Student: What is the target, and where does the binder sit?

Tutor: It is FliE, a protein of the bacterial flagellar hook-basal body complex. The site is a long, largely hydrophobic helical surface with scattered charges. All structures and binding effects here are computed predictions, not experimental findings.

Student: Here is the target: MGMSAKKSAQTQGKTTEAPGESFAKSMDDAISKVNEMQKTADQKIEDLATGKSSNLHETMIAVEKADIALRLMVQVRNKMIDAYQEVMKMQV

And the starting minibinder, whose two helices lie along that surface: SDDEDRKEIEKMLARLEKQLEDIEEEKDELQEIKDEKEEELEENADDLSEEQIEELKELIAFMKAFIIGFETLMDIVKEMIEKLKEMLA

In silico complex, binder last:
Amino acid sequence: MGMSAKKSAQTQGKTTEAPGESFAKSMDDAISKVNEMQKTADQKIEDLATGKSSNLHETMIAVEKADIALRLMVQVRNKMIDAYQEVMKMQV
Amino acid sequence: SDDEDRKEIEKMLARLEKQLEDIEEEKDELQEIKDEKEEELEENADDLSEEQIEELKELIAFMKAFIIGFETLMDIVKEMIEKLKEMLA
């Protein structure tokens, strides 16, 4: 699977499995999403501590959502590492 | 009731403590992989093509970004844990 046809395939995303700018962007977006969800959970805990809220269930849900997002982020990380390793093998 | 509220706060604390452990484990594992790849680059550069060197450097940069992300998440979770502990005190 050479890259010799790259000039004629301008619209074809890619035949390569190599991480690119879109993978890096997707990773950055995933990290940012977990950060925002954790900050949301942190704000809800602050509101409980200061008496602005008594909604324990809503706060627990926010904590659980952040945990799910973290686990998905780890899967994205793993798949991107695997993709880099596969590209390095193919270039041999 | 106050007893039920306290139990829910304790559950939340336990979940956050588990999250912190998981983030630290994932960060440490990624740090080990990054260190291995940095050593590979340093020791085996003469055996790698220029393209392989560039891809290895990109992988290392990717892992650095994730590690910083994990460290930021650990800081946020630690703050949440401390707030919950104060509520229980």

Taking it as our first reference, what does Met63Phe in binder helix 2 do?

Tutor: The predicted effect is negative. Methionine has no steady partner, while the ring reaches target Ile81. However, binder Met12 loses target Ile45 and Val63, and binder Glu58 loses its hydrogen bond to target Tyr84. The bulk may disturb the fit elsewhere.

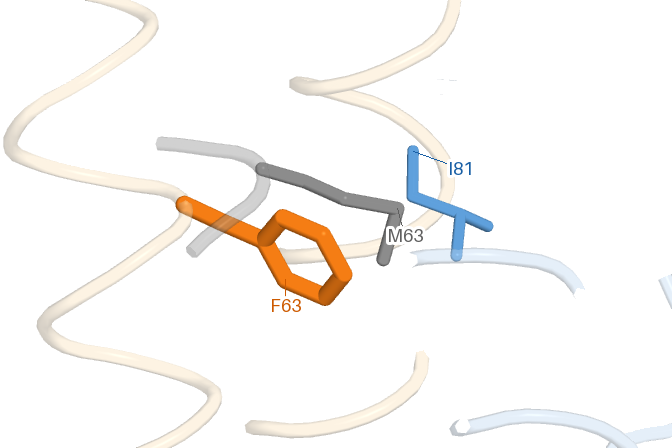
Met63Phe beside target Ile81, with the old side chain gray, the new one orange and target residues blue. Only one of the repeated predictions is pictured each time, with dashes for its possible hydrogen bonds; the discussion ignores those that don't recur across predictions.

Student: What about Leu16Val and Leu30Ser in helix 1?

Tutor: This variant underperforms in silico. Valine still touches target Val63, and serine hydrogen-bonds to target Arg77, where leucine rested. The pose shifts, perhaps because smaller side chains support it less well.

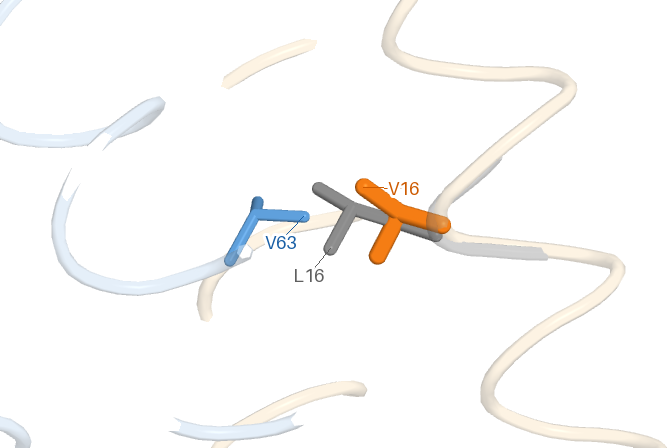
Leu16Val near target Val63, with the old binder laid onto the new pose.

Student: And Glu8Met in helix 1, with Gln52Glu, Phe62Gly and Ile76Lys in helix 2?

Tutor: Predicted affinity is higher, so this becomes the reference. Met8 lies against target Leu56, His57 and Met60, a greasy patch that glutamate hardly reached. Glu52 settles against target Met88 and Gln91, and Lys76 forms a salt bridge with target Asp42. Gly62 largely gives up target Met27 and Met80. No single mutation can take the credit.

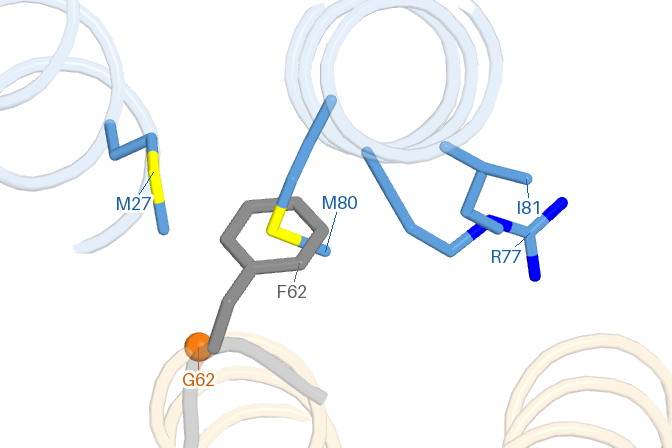
Phe62Gly with target Met27, Arg77, Met80 and Ile81.

Student: How does Met12Ile in helix 1 fare?

Tutor: It is a better predicted binder and the new reference. Both side chains touch target Thr59 and Met60, so the contacts don't explain the gain. Possibly the stiffer, branched isoleucine fits more snugly.

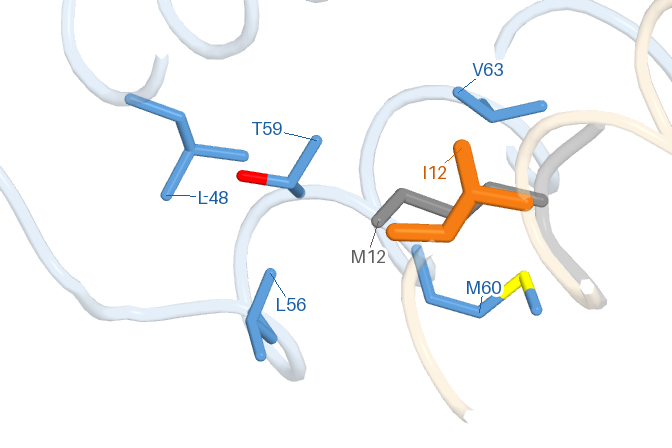
Met12Ile among target Leu48, Leu56, Thr59, Met60 and Val63.

Student: Suppose that helix takes Met8Arg and Leu16Val.

Tutor: Predicted affinity is far lower, and the binder finds no reliable placement. Met8 covered target Leu56 and His57, and Leu16 met target Val63. Adding charge at one hydrophobic contact while shrinking another may loosen the helix.

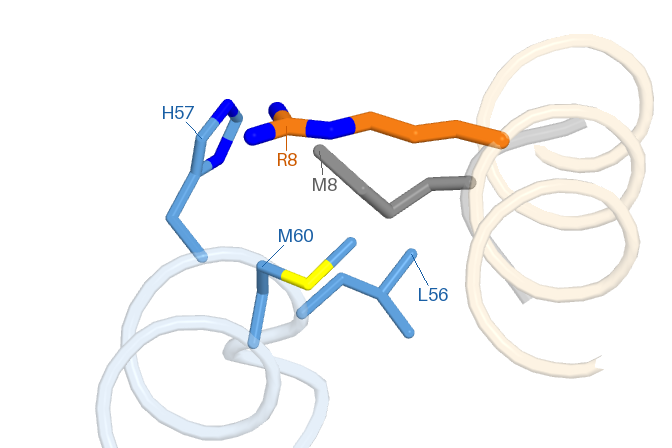
Met8Arg near target Leu56, His57 and Met60, with the variant laid onto the earlier pose.

Student: What happens with Glu26Ala, further along helix 1?

Tutor: Predicted affinity is about the same. Alanine keeps a backbone hydrogen bond with target Arg77 but loses the salt bridge to it and the contact with target Val74. That bridge seems dispensable.

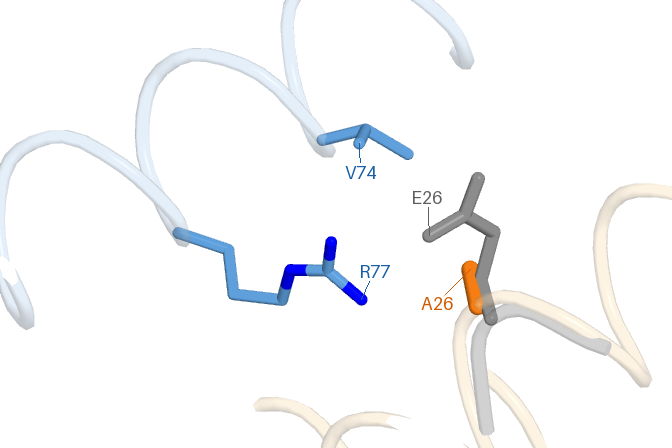
Glu26Ala beside target Val74 and Arg77.

Student: Consider Glu40Asp in helix 1, plus Glu51Asp, Glu55Trp and Ala65Ile in helix 2.

Tutor: The predicted effect is neutral. Positions 40 and 51 stay marginal. Trp55 keeps target Tyr84 and Val87 and adds Ala18 and Pro19, while Ile65 meets target Met27 more fully. The extra contact brings no net gain, so the reference stands.

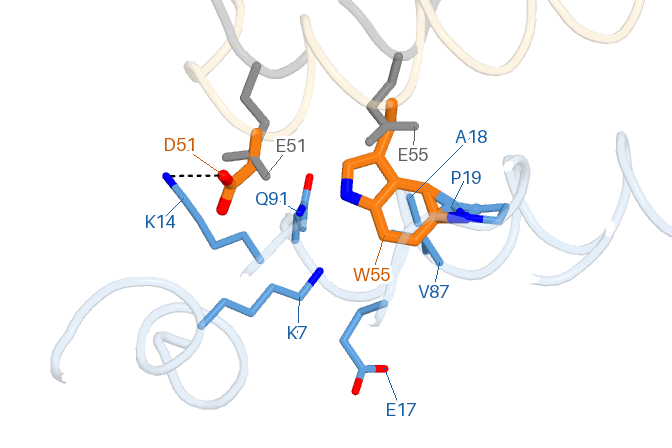
Glu55Trp and Glu51Asp with target residues including Ala18, Pro19, Val87 and Gln91.

Student: And Lys83Asp, near the end of helix 2?

Tutor: It is expected to be a weaker binder. Lysine forms salt bridges with target Asp42 and Glu46 and lays its chain against target Ile45. Aspartate loses these and puts a negative charge near Asp42, which probably repels it.

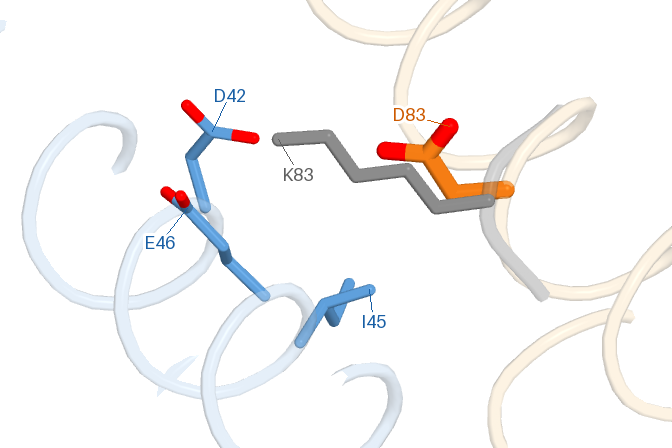
Lys83Asp facing target Asp42, Ile45 and Glu46.

Student: What of Leu56Ile, early in that helix?

Tutor: It matches the reference in silico. The side chain trades target Tyr84 for Met88, and binder Glu58 gains a hydrogen bond to that tyrosine. Either hydrophobic shape appears acceptable.

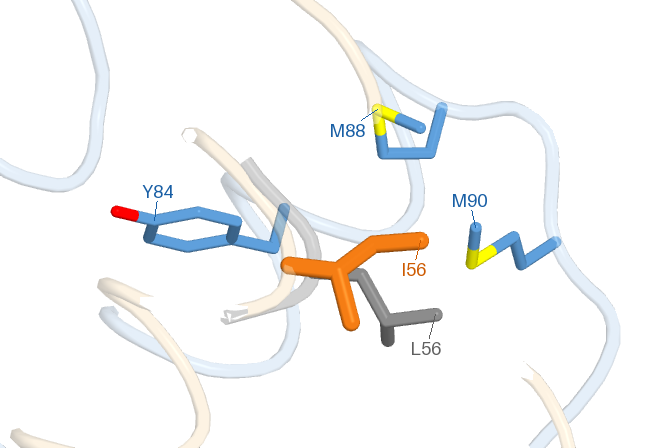
Leu56Ile near target Tyr84, Met88 and Met90.

Student: What does Gly62Phe, restoring the original residue, do?

Tutor: Predicted affinity hardly changes. The ring touches target Gly20, Phe23, Ala24, Met27, Met80 and Tyr84, but binder Glu55, Leu56 and Leu59 each lose a previous partner, perhaps offsetting that. Glycine stays, though it seems unlikely to explain the earlier gain.

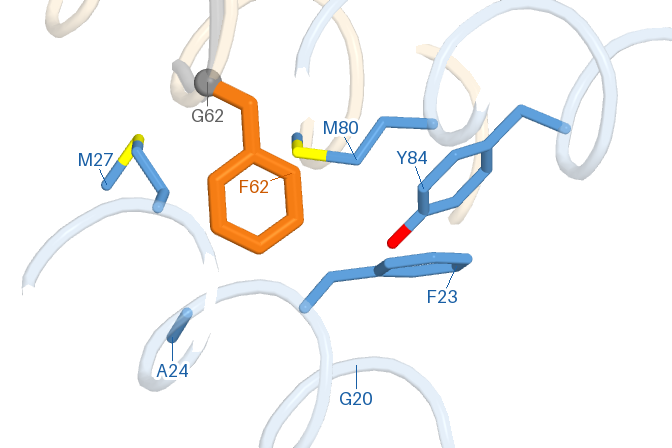
Gly62Phe among target Gly20, Phe23, Ala24, Met27, Met80 and Tyr84.

Student: How about Lys76Arg in helix 2?

Tutor: Again the predicted effect is neutral. In this reference, lysine only grazes target Gln38. Arginine reaches target Gln38, Lys39 and Asp42 and hydrogen-bonds to Asn35, but its charge sits near Lys39, which may cancel the benefit.

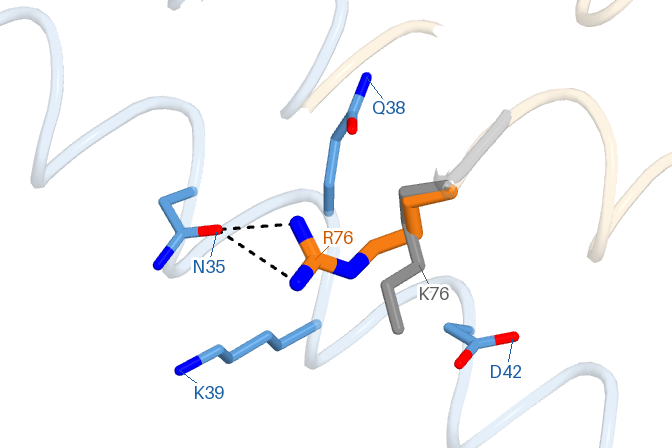
Lys76Arg with target Asn35, Gln38, Lys39 and Asp42.

Student: Take Glu52Val, Glu55Met, Leu59Lys and Met80Leu, all in helix 2.

Tutor: That variant is a much poorer predicted binder. Val52 loses target Met88, Met55 loses target Tyr84, and Leu80 loses target Ala41. Lys59 keeps target Tyr84 but leaves Met80 and Ile81. Replacing leucine with a charge at that hydrophobic patch is a plausible cause, though it isn't isolated.

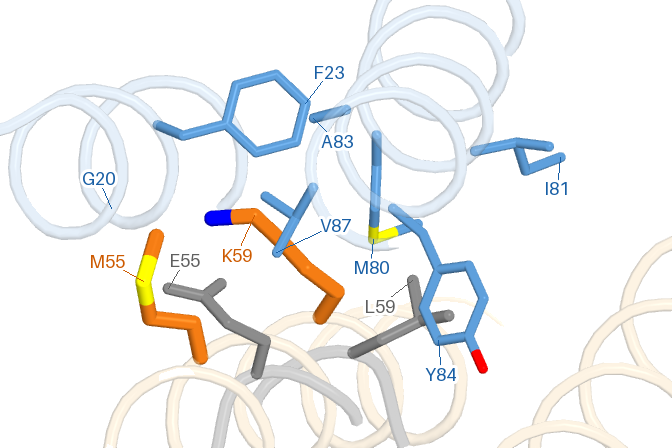
Leu59Lys and Glu55Met with target residues including Met80, Ile81, Tyr84 and Val87.

Student: And Asp47Val in the loop with Leu73Phe in helix 2?

Tutor: The pair outperforms the reference in silico and replaces it. Position 47 has no steady target contact either way. Phe73 keeps leucine's partners, target Val34, Gln38 and Met73, and adds Ile31, Leu70 and a backbone hydrogen bond with Gln38. The ring may fill this hydrophobic surface better, although the loop mutation could also contribute.

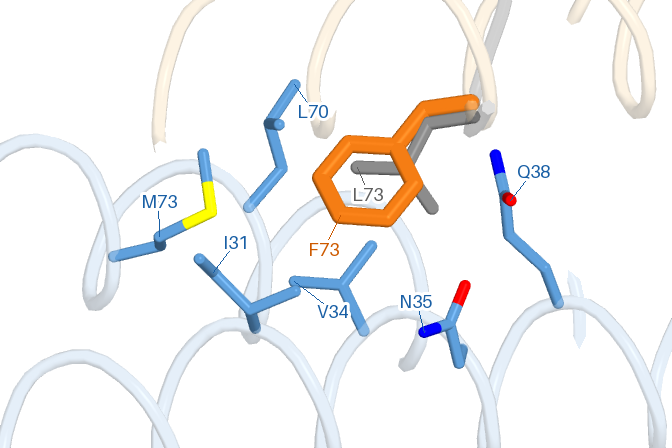
Leu73Phe among target Ile31, Val34, Asn35, Gln38, Leu70 and Met73.

Student: What about Gln19His in helix 1, with Glu58Tyr, Phe70Leu and Phe73Thr in helix 2?

Tutor: The predicted effect is strongly negative. His19 hydrogen-bonds to target Gln38 and Asp67 instead of the Val63 backbone, and Tyr58 reaches target Gly20. But binder Leu70 keeps only target Met73, losing Leu70 and Val74, and Thr73 keeps only target Gln38. Removing both rings probably hollows out the interface.

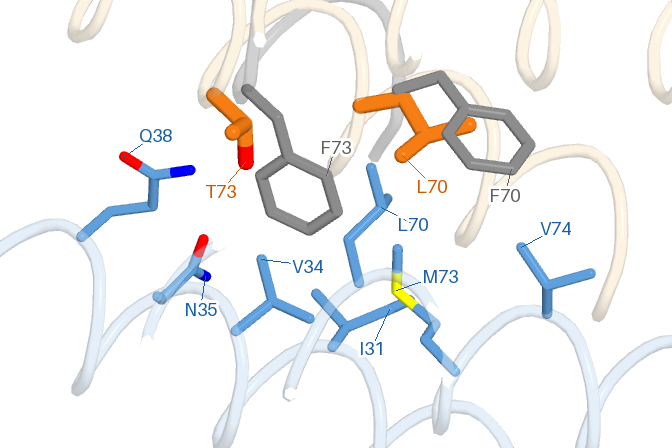
Phe73Thr and Phe70Leu with target residues including Ile31, Val34, Leu70, Met73 and Val74.

Student: How do Leu16Phe and Glu26Arg in helix 1 fare with Glu58Asp and Leu59Phe in helix 2?

Tutor: The variant is expected to be a far weaker binder, and no dependable pose emerges. Rings might crowd target Val63 and Ile81, where the leucines fitted, and Arg26 might repel target Arg77. Glu58 had no steady partner. The cause remains uncertain.

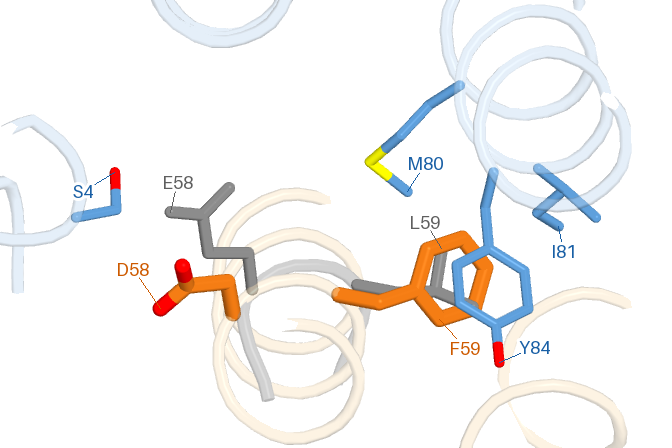
Leu59Phe and Glu58Asp near target Ser4, Met80, Ile81 and Tyr84, with the variant laid onto the earlier pose.

Student: And Leu48Met in the loop with Met63Phe?

Tutor: Predicted affinity is lower. Position 48 makes no lasting target contact before or after. Phe63 again reaches target Ile81, while binder Glu55 loses target Val87. This echoes the result for Met63Phe alone, suggesting the ring fits poorly.

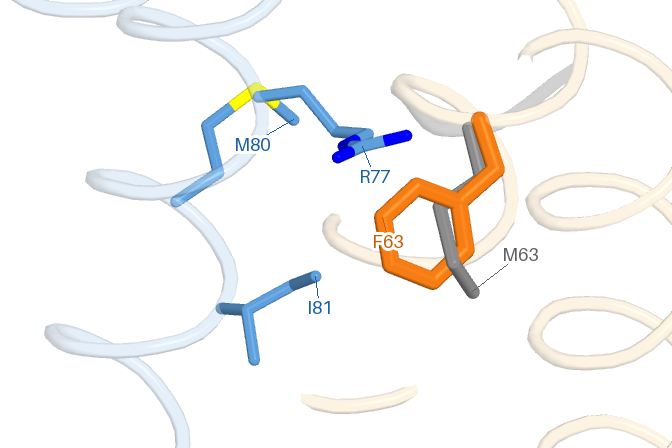
Met63Phe near target Arg77, Met80 and Ile81.

Student: Which design comes out best overall?

Tutor: The one carrying Glu8Met, Met12Ile, Asp47Val, Gln52Glu, Phe62Gly, Leu73Phe and Ile76Lys. It is a far better predicted binder than the start, with a confidently modelled interface: SDDEDRKMIEKILARLEKQLEDIEEEKDELQEIKDEKEEELEENADVLSEEEIEELKELIAGMKAFIIGFETFMDKVKEMIEKLKEMLA

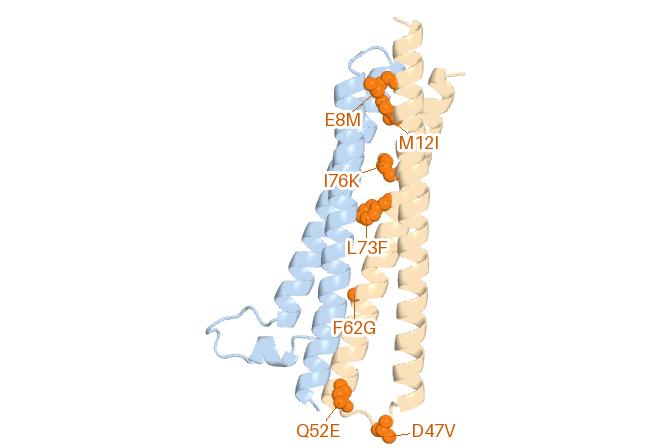
The final complex, with the target pale blue, the binder pale orange and side chains that differ from the start as orange spheres.

Student: So what does this target want from a binder?

Tutor: The predictions favor hydrophobic coverage from both helices. In helix 1, that means Met8, Ile12 and Leu16 against the target surface from Leu56 to Val63. In helix 2, it means aliphatic Leu59 by target Ile81 and Tyr84, and aromatic Phe66, Phe70 and Phe73 across target Met27, Ile31, Val34, Leu70 and Met73. Much of that evidence comes from combined mutations, and Phe66 is never varied.

They also favor positive charge near target Asp42 and Glu46, most clearly binder Lys83. Binder positions 26, 56 and 62 tolerate the single mutations seen. Avoid an acid at 83 and phenylalanine at 63, and be wary of charges at 8 or 59, resizing Leu16, or shrinking the rings at 70 and 73. Extra contacts alone do not reliably raise predicted affinity.